# A minibinder against a bacterial DUF5615 family PIN-like protein

The starting design was a 91-residue minibinder that laid its first and third helices against a DUF5615 family PIN-like protein from bacteria.

Target sequence: MNWLVDTQLPHQLATALKQRGHEAVHASELPTGNRSSDEAIMDHAEERNAVVVTKDADFIAAYEVHGKPRRLLYVGTGNIRNTDLIFLFMRHLDLFCKELEEGGLVELDRQGITVR

Starting binder sequence: QPGYQFSPAERRMSLREKIQLLYEAGQLIIEILSVDAPPEIIAAFRAELERLMANARRATREGEKRRALETMKEFMDRLNAFFNAVDRALQ

This is the structural model for those sequences.
Amino acid sequence: MNWLVDTQLPHQLATALKQRGHEAVHASELPTGNRSSDEAIMDHAEERNAVVVTKDADFIAAYEVHGKPRRLLYVGTGNIRNTDLIFLFMRHLDLFCKELEEGGLVELDRQGITVR
Amino acid sequence: QPGYQFSPAERRMSLREKIQLLYEAGQLIIEILSVDAPPEIIAAFRAELERLMANARRATREGEKRRALETMKEFMDRLNAFFNAVDRALQ
Repeated sequence: MNWLVDTQLPHQLATALKQRGHEAVHASELPTGNRSSDEAIMDHAEERNAVVVTKDADFIAAYEVHGKPRRLLYVGTGNIRNTDLIFLFMRHLDLFCKELEEGGLVELDRQGITVR
Repeated sequence: QPGYQFSPAERRMSLREKIQLLYEAGQLIIEILSVDAPPEIIAAFRAELERLMANARRATREGEKRRALETMKEFMDRLNAFFNAVDRALQ
């Protein structure tokens, strides 16, 4: 799958996804031009059919109102160490791919996964 | 920053299962770091992780297993610190 890792998340999450054979970019790699970073993220996700991975609940609101981004993974873990976050995320990668293949919203927290 | 936090389900795991979980986490993080970090530093982390796991496998008494788990947590703390340093350098 194609992944877009939002700026609040570590660059190495994109690295981990690439090591598993996926395409991935960190949002800091996107040229924004005259757009906000959120606009650049949305445009890239539409162009690449990418899963947006974010801690920002504003993306959930956009998904619920506009259906965009088409593939959204919300990280609701709070303040955990980056290595703990990556391990937690990567253990569930196959489930994320299954549930997001045809679009949708998946939420990850310390307790588990919620498919919306 | 707090150390590794076991989920409620993971808290119920045996000491050996907890040690195995941290070993798997360490392996994953080291492989990620190998893309961007100097190879000699990565080799040192790998060697240390394997030494700690070998020692943990020899532990048979509860006290030995608890010490092995704590040593593995300390390793993960060091690995997390290095991971964040690499992440900042990629900014």

All structures here were modelled, and every verdict on binding is a prediction drawn from them, not a measurement.

The binder's first helix supplied a largely nonpolar face. Its L21, E24, A25 and L28 gathered around target F87, with L28 also reaching target I86 and M90. Binder I29 lay against target T83 and I86, and binder I32 against target Q12, T15 and A16.

The third helix was more polar. Its D77 formed a salt bridge with target R81, while its N80, N84 and D87 hydrogen-bonded to target T83, N82 and the backbone of H11, respectively. Among them, binder F83 spanned target Q12, N82, T83 and I86. This design was the first baseline, and each variant was built on, and compared with, the baseline of the moment.

## L28Y and D87G

With L28Y in the first helix and D87G in the third, the modelled interface deteriorated sharply. Tyrosine still met target F87 and M90 but lost the leucine's contact with I86. Glycine gave up the aspartate's hydrogen bond to the target H11 backbone and its contact with P10, and only grazed Q12. Either loss could have mattered, and neither substitution was kept.

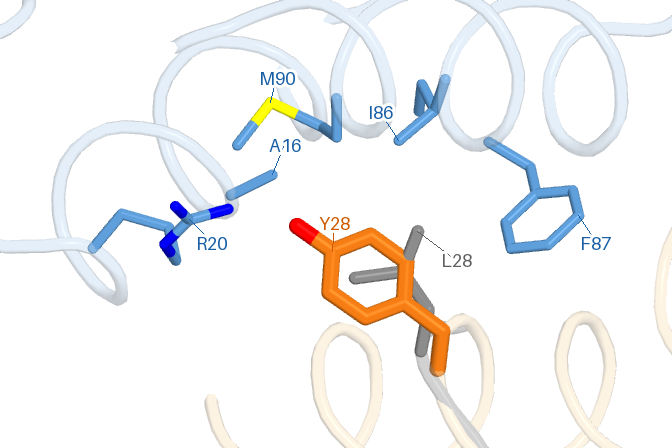
L28Y is shown with the old side chain in gray, the new one in orange, and target residues including I86, F87 and M90 in blue. These views use one predicted model apiece and draw its polar contacts as dashes; the text follows the consensus of the predictions, so the two can differ.

## Q1R and I29L

Combining Q1R at the binder's amino terminus with I29L in the first helix was predicted to be harmful, and the baseline stood. Glutamine had rested on target R81, whereas arginine found no lasting partner, perhaps because the like charges repelled. Leucine retained target T83 but no longer reached I86, which binder L28 also lost. Moving a single branch may thus have loosened the local packing, although contacts with target N82 and H11 disappeared as well.

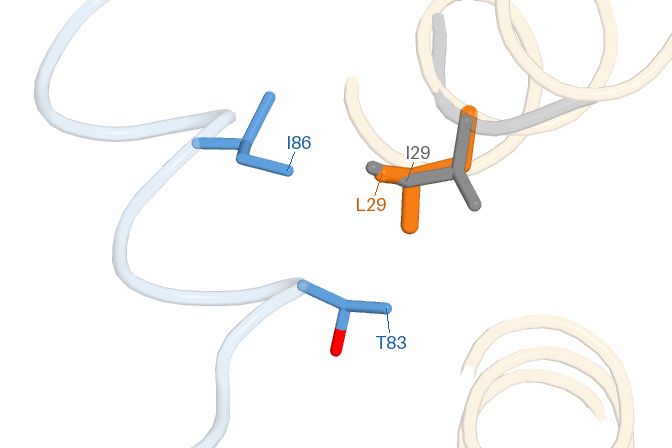
I29L is shown beside target T83 and I86.

## I32V and F83N

The design carrying I32V and F83N had a greatly deteriorated modelled interface and was dropped. It could not be placed reliably on the target, so its new contacts were unknown. The original side chains had converged on target Q12 from different helices. Shortening one while making the other small and polar plausibly removed too much nonpolar surface, but their separate effects were not resolved.

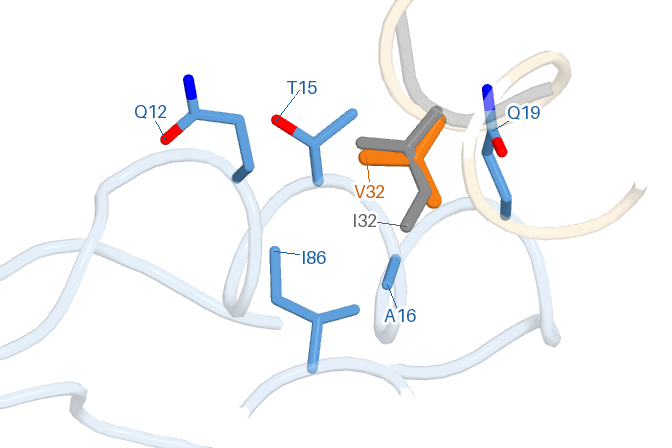
I32V is shown among target Q12, T15, A16, Q19 and I86.

## Y4P and N80V

Y4P in the binder's short strand and N80V in its third helix were together predicted to be very harmful. No dependable binding arrangement emerged, and the pair was discarded. Tyrosine had lain against target D84, and asparagine had hydrogen-bonded to target T83. A valine side chain cannot make that bond, while proline restricts the backbone and lacks an amide hydrogen, so each substitution offered a possible cause.

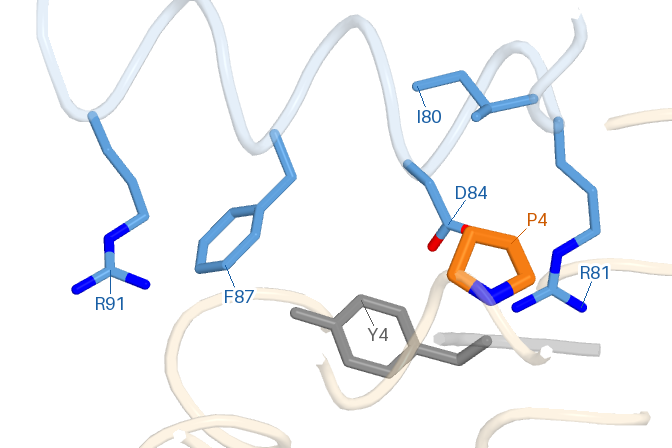
Y4P is shown with target I80, R81, D84, F87 and R91.

## I29E and I32K

When I29E and I32K were introduced into the first helix, the modelled interface deteriorated severely. The binder's position became uncertain, and the baseline was retained. The isoleucines had covered a mostly uncharged surface that included target A16, T83 and I86. Burying charges there would probably have stripped them of water without supplying compensating partners on the target.

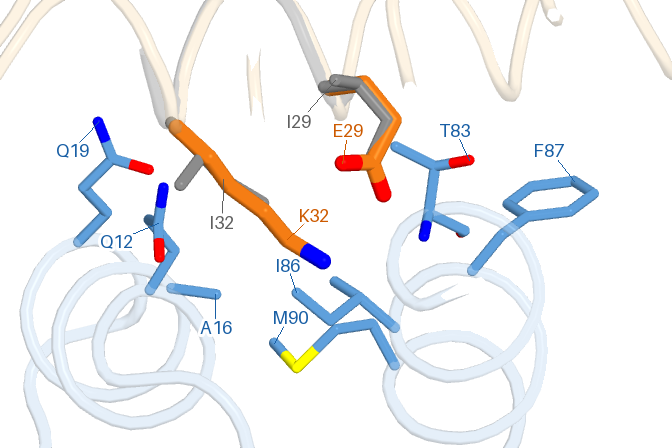
I29E and I32K are laid onto the earlier design's pose, near target Q12, A16, T83 and I86.

## E24L and F83D

The pairing of E24L with F83D was predicted to be strongly harmful and was set aside. It yielded no trustworthy model of the complex. In the baseline, binder E24 had touched target F87, and binder F83 had lain between target Q12 and I86. A short, charged aspartate seemed poorly suited to the latter site, as polar asparagine had, though the leucine could have contributed.

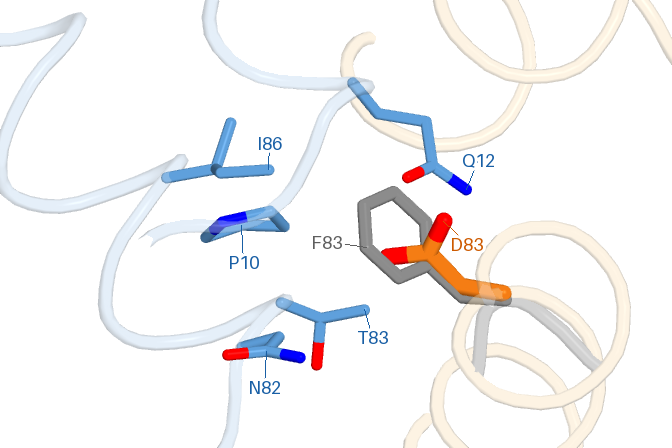
F83D is superimposed on the earlier design's pose, with target P10, Q12, N82, T83 and I86.

## A25I and M76F

The modelled interface deteriorated with A25I in the first helix and M76F in the third, so neither was adopted. Isoleucine touched target F87 just as alanine had, and phenylalanine lost the methionine's marginal contact with target R81. Elsewhere, binder G3 and Y4 gained hydrogen bonds to target R81 and D84, while the salt bridge from binder E10 to target R91 disappeared. These mixed changes gave no clear explanation.

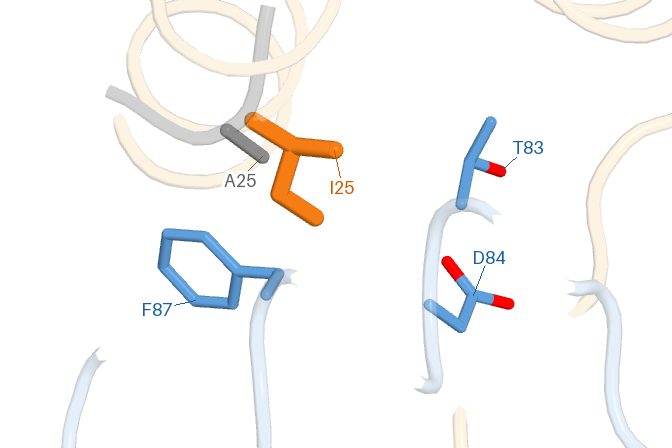
A25I is shown next to target T83, D84 and F87.

## Y4N and N80Y

Substituting Y4N and N80Y was predicted to be highly harmful, leaving the baseline in place. The model offered no settled position for the binder. Asparagine removed the ring that had met target D84, and tyrosine put a bulky ring where a compact polar group had bonded to target T83. Because binder positions 4 and 80 again changed together, the damage could not be assigned to one.

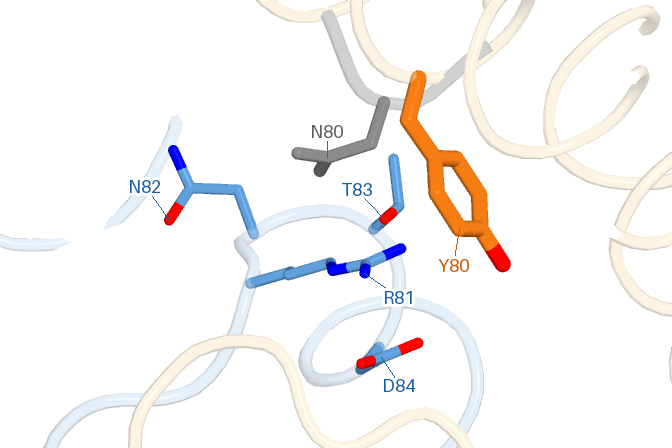
N80Y is shown against target R81, N82, T83 and D84.

## G3N and D87F

A large deterioration of the modelled interface followed G3N and D87F, and both were rejected. Binder position 3, in a loop, remained peripheral. In the third helix, phenylalanine kept contact with target Q12 but lost P10 and the hydrogen bond to the H11 backbone. Binder N84 also lost its bond to target N82, and contacts from binder V35 and Q91 lapsed. Glycine and phenylalanine had now both replaced D87 in poor designs, hinting that its polar group mattered.

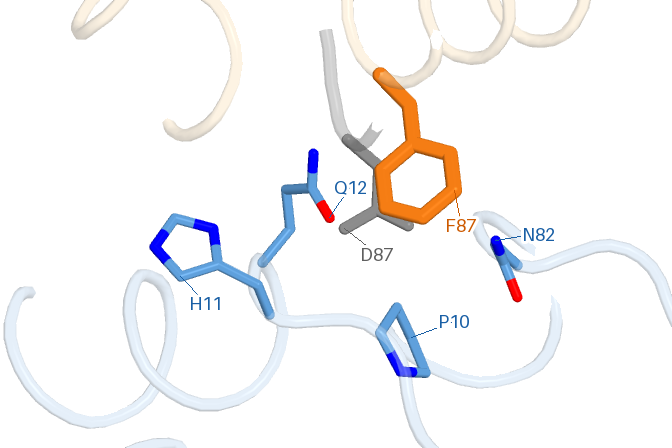
D87F is shown with target P10, H11, Q12 and N82.

## P8L and A25Y

P8L in a binder loop and A25Y in the first helix were predicted to be harmless, but brought no gain and were not retained. Leucine made fuller contact with target Q111. Tyrosine kept target F87 and added packing and hydrogen bonds to target T83 and D84. Meanwhile, the third helix lost interactions with target N82, P10 and H11, which may have cancelled the benefit.

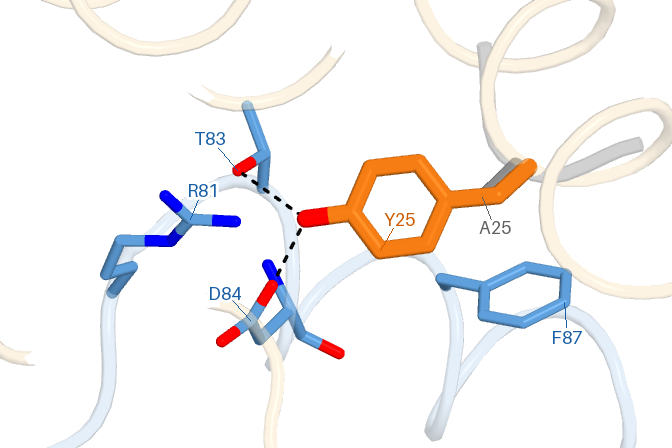
A25Y is shown near target R81, T83, D84 and F87.

## I32V and N80D

With I32V in the first helix and N80D in the third, the modelled interface improved. Valine preserved the contacts with target Q12, T15 and A16. Aspartate kept the asparagine's interactions with target R81 and T83 and added a hydrogen bond to the T83 backbone. That residue lies near the start of a target helix, where exposed amide groups tend to welcome a negative charge.

This suggested a reason for the gain, although neither substitution was tested alone. The tolerance of valine also pointed to F83N as the likelier problem in their earlier pairing. I32V and N80D were carried forward as the new baseline.

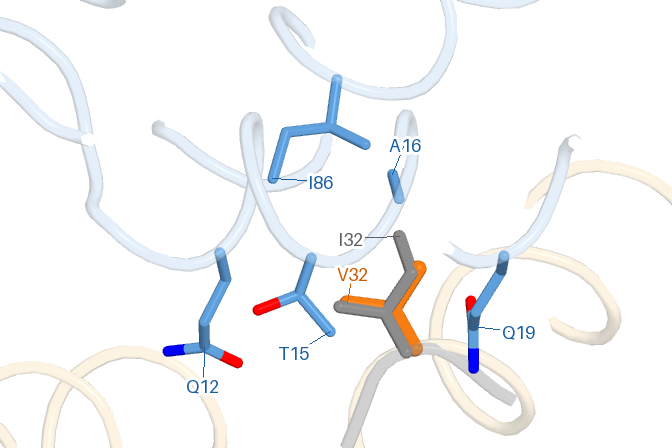
I32V is shown facing target Q12, T15, A16, Q19 and I86.

## L21F and L90I

Adding L21F and L90I left the modelled interface essentially unchanged, and the baseline stayed. Phenylalanine, in the first helix, kept target F87 and extended to R91. At the end of the third helix, where leucine now touched target Q12, isoleucine reached both Q12 and H11. Binder D87 also gained a hydrogen bond to target H11, yet the extra contacts brought no predicted advantage.

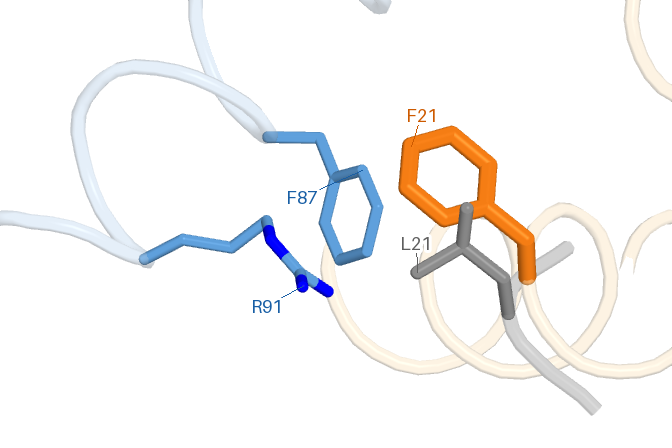
L21F is shown beside target F87 and R91.

## L21K and N84D

The combination of L21K and N84D was predicted to be very harmful and was abandoned. Lysine still lay against target F87 but brought a positive charge close to target R91. In the third helix, the new aspartate lost the asparagine's hydrogen bond to target N82, and binder D80 lost its bond to the target T83 backbone. Repulsion and a weakened polar network were both plausible causes.

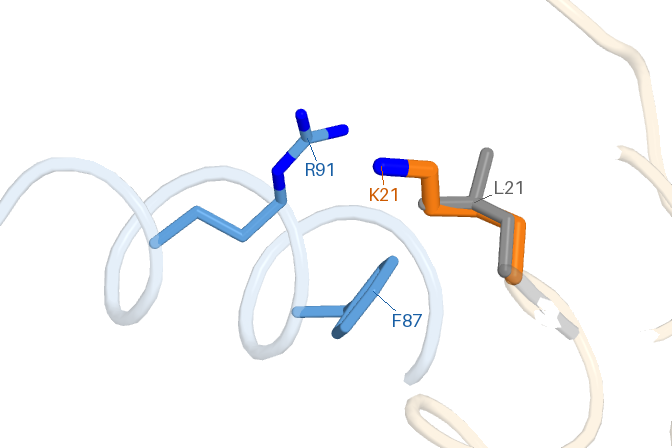
L21K is shown with target F87 and R91.

## D80S and N84D

Made together in the third helix, D80S and N84D were predicted to be harmless, without displacing the baseline. Serine kept a hydrogen bond to target T83, though not the one to its backbone. The bond from binder position 84 to target N82 was again lost, while binder Q1 gained one to the target R81 backbone. N84D was therefore tolerable in this setting, which cast more suspicion on L21K in the preceding design.

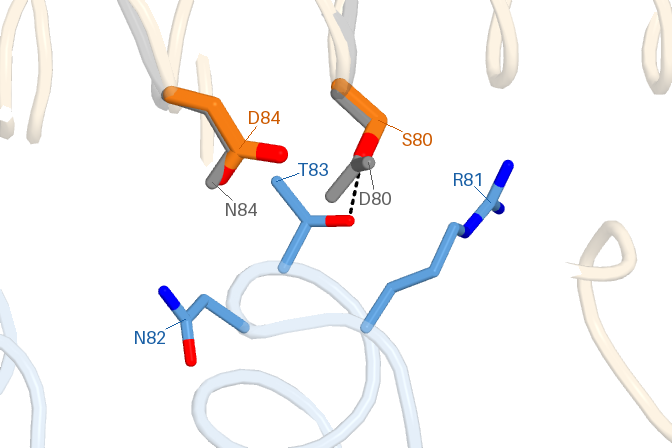
D80S and N84D are shown alongside target R81, N82 and T83.

## L28F and D77E

The modelled interface deteriorated markedly under L28F and D77E, and neither was kept. Phenylalanine met the same target residues as leucine, I86, F87 and M90, but neighbouring binder E24 lost its contact with F87, possibly through crowding. In the third helix, glutamate failed to preserve the salt bridge with target R81 despite having the same charge as aspartate. Side-chain geometry may have mattered at both sites.

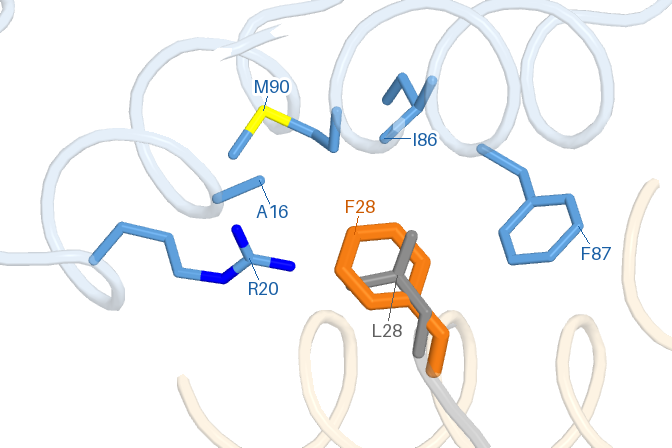
L28F is shown among target A16, R20, I86, F87 and M90.

## L21M and D80G

L21M with D80G was predicted to be severely harmful, so the baseline held. Methionine maintained contact with target F87, but glycine scarcely reached target T83 and made none of the aspartate's hydrogen bonds. Binder E24 and V35 also lost touch with target F87 and Q19, respectively. The contrast with serine suggested that binder position 80 needed a hydrogen-bonding side chain, although glycine's tendency to destabilize helices, or the methionine, could also have contributed.

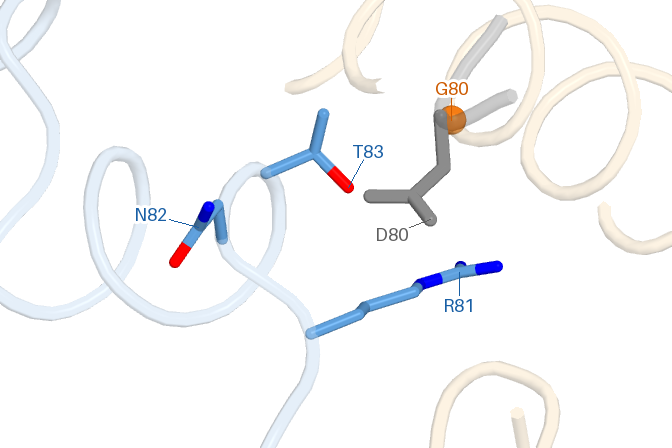
D80G is shown near target R81, N82 and T83.

## L28Y and D87N

In the design bearing L28Y and D87N, the modelled interface deteriorated greatly, and the pair was dropped. Asparagine preserved the hydrogen bond to the target H11 backbone, and tyrosine touched target I86, F87 and M90. However, binder E24 lost target F87, and binder V32 lost target T15. Every aromatic replacement of L28 had accompanied a large decline, consistent with a site too tight for a ring, though each came with a second substitution, here one that removed a charge.

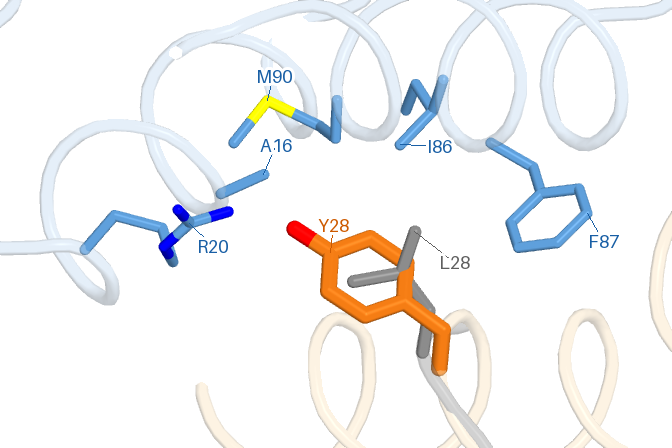
L28Y is shown with target A16, R20, I86, F87 and M90.

## E10H and F83L

E10H in a binder loop and F83L in the third helix were predicted to be helpful, and both were carried forward. Histidine gave up the salt bridge with target R91, and leucine touched only target Q12 and T83. Binder Y4 and V35 also lost contacts with target D84 and Q19.

The gains lay in the third helix, where binder D80 added a hydrogen bond to the target N82 backbone and binder D87 added one to target H11. A smaller but still nonpolar residue between them may have let the helix settle more favorably, although the contribution of E10H was not separated.

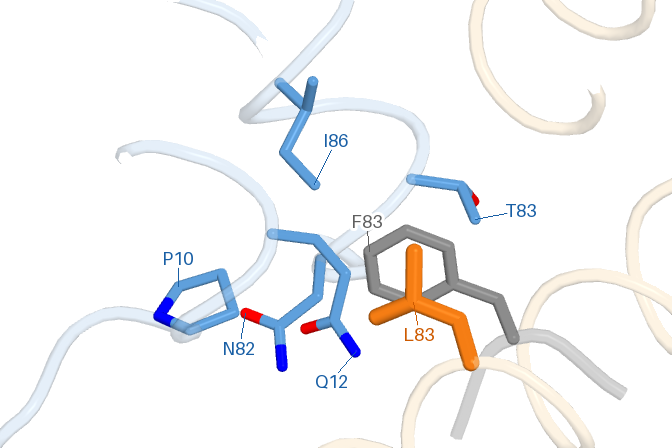
F83L is shown among target P10, Q12, N82, T83 and I86.

## The design with E10H, I32V, N80D and F83L

The best design overall carried E10H, I32V, N80D and F83L. Its interface was modelled with confidence and was greatly improved over the start.

Final binder sequence: QPGYQFSPAHRRMSLREKIQLLYEAGQLIIEVLSVDAPPEIIAAFRAELERLMANARRATREGEKRRALETMKEFMDRLDAFLNAVDRALQ

Both helices kept their general placement. In the final model, the binder's short strand also paired with a target strand, through backbone hydrogen bonds from binder Y4 to target V115 and from binder F6 to target I113. Binder S7 bonded to the target Q111 backbone. This pairing could not be traced to a particular substitution.

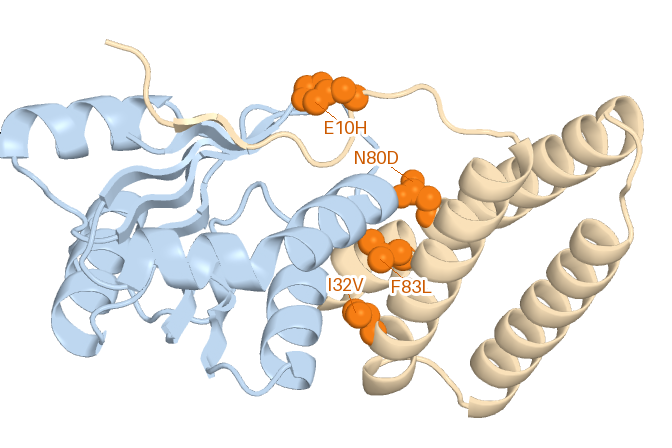
The final complex is shown with the target in pale blue, the binder in pale orange, and side chains that differ from the start as orange spheres.

## What the predictions favored

Because substitutions came in pairs, preferences at single positions remained inferences. On the binder's first helix, the predictions favored aliphatic side chains of moderate size: leucine at 28 against target I86, F87 and M90, isoleucine at 29 against target T83 and I86, and valine or isoleucine at 32 against target Q12, T15 and A16. Binder positions 21 and 25 accepted aromatic rings beside target F87 without benefit.

On the third helix, they favored a small hydrogen-bonding residue at 80, aspartate or serine, facing target T83, and a nonpolar residue at 83, leucine in the best design. Aspartates were preferred at binder 77, for target R81, and at binder 87, for target H11. The salt bridge from binder E10 and the hydrogen bond from binder N84 appeared more dispensable.

The binder features to avoid were rings at 28, charges at 29 and 32, polar residues at 83, a positive charge at 21 near target R91, and glycine, valine or tyrosine at 80. Overall, the predictions favored a well-fitted nonpolar patch bordered by short polar side chains, and additional contacts alone did not ensure improvement.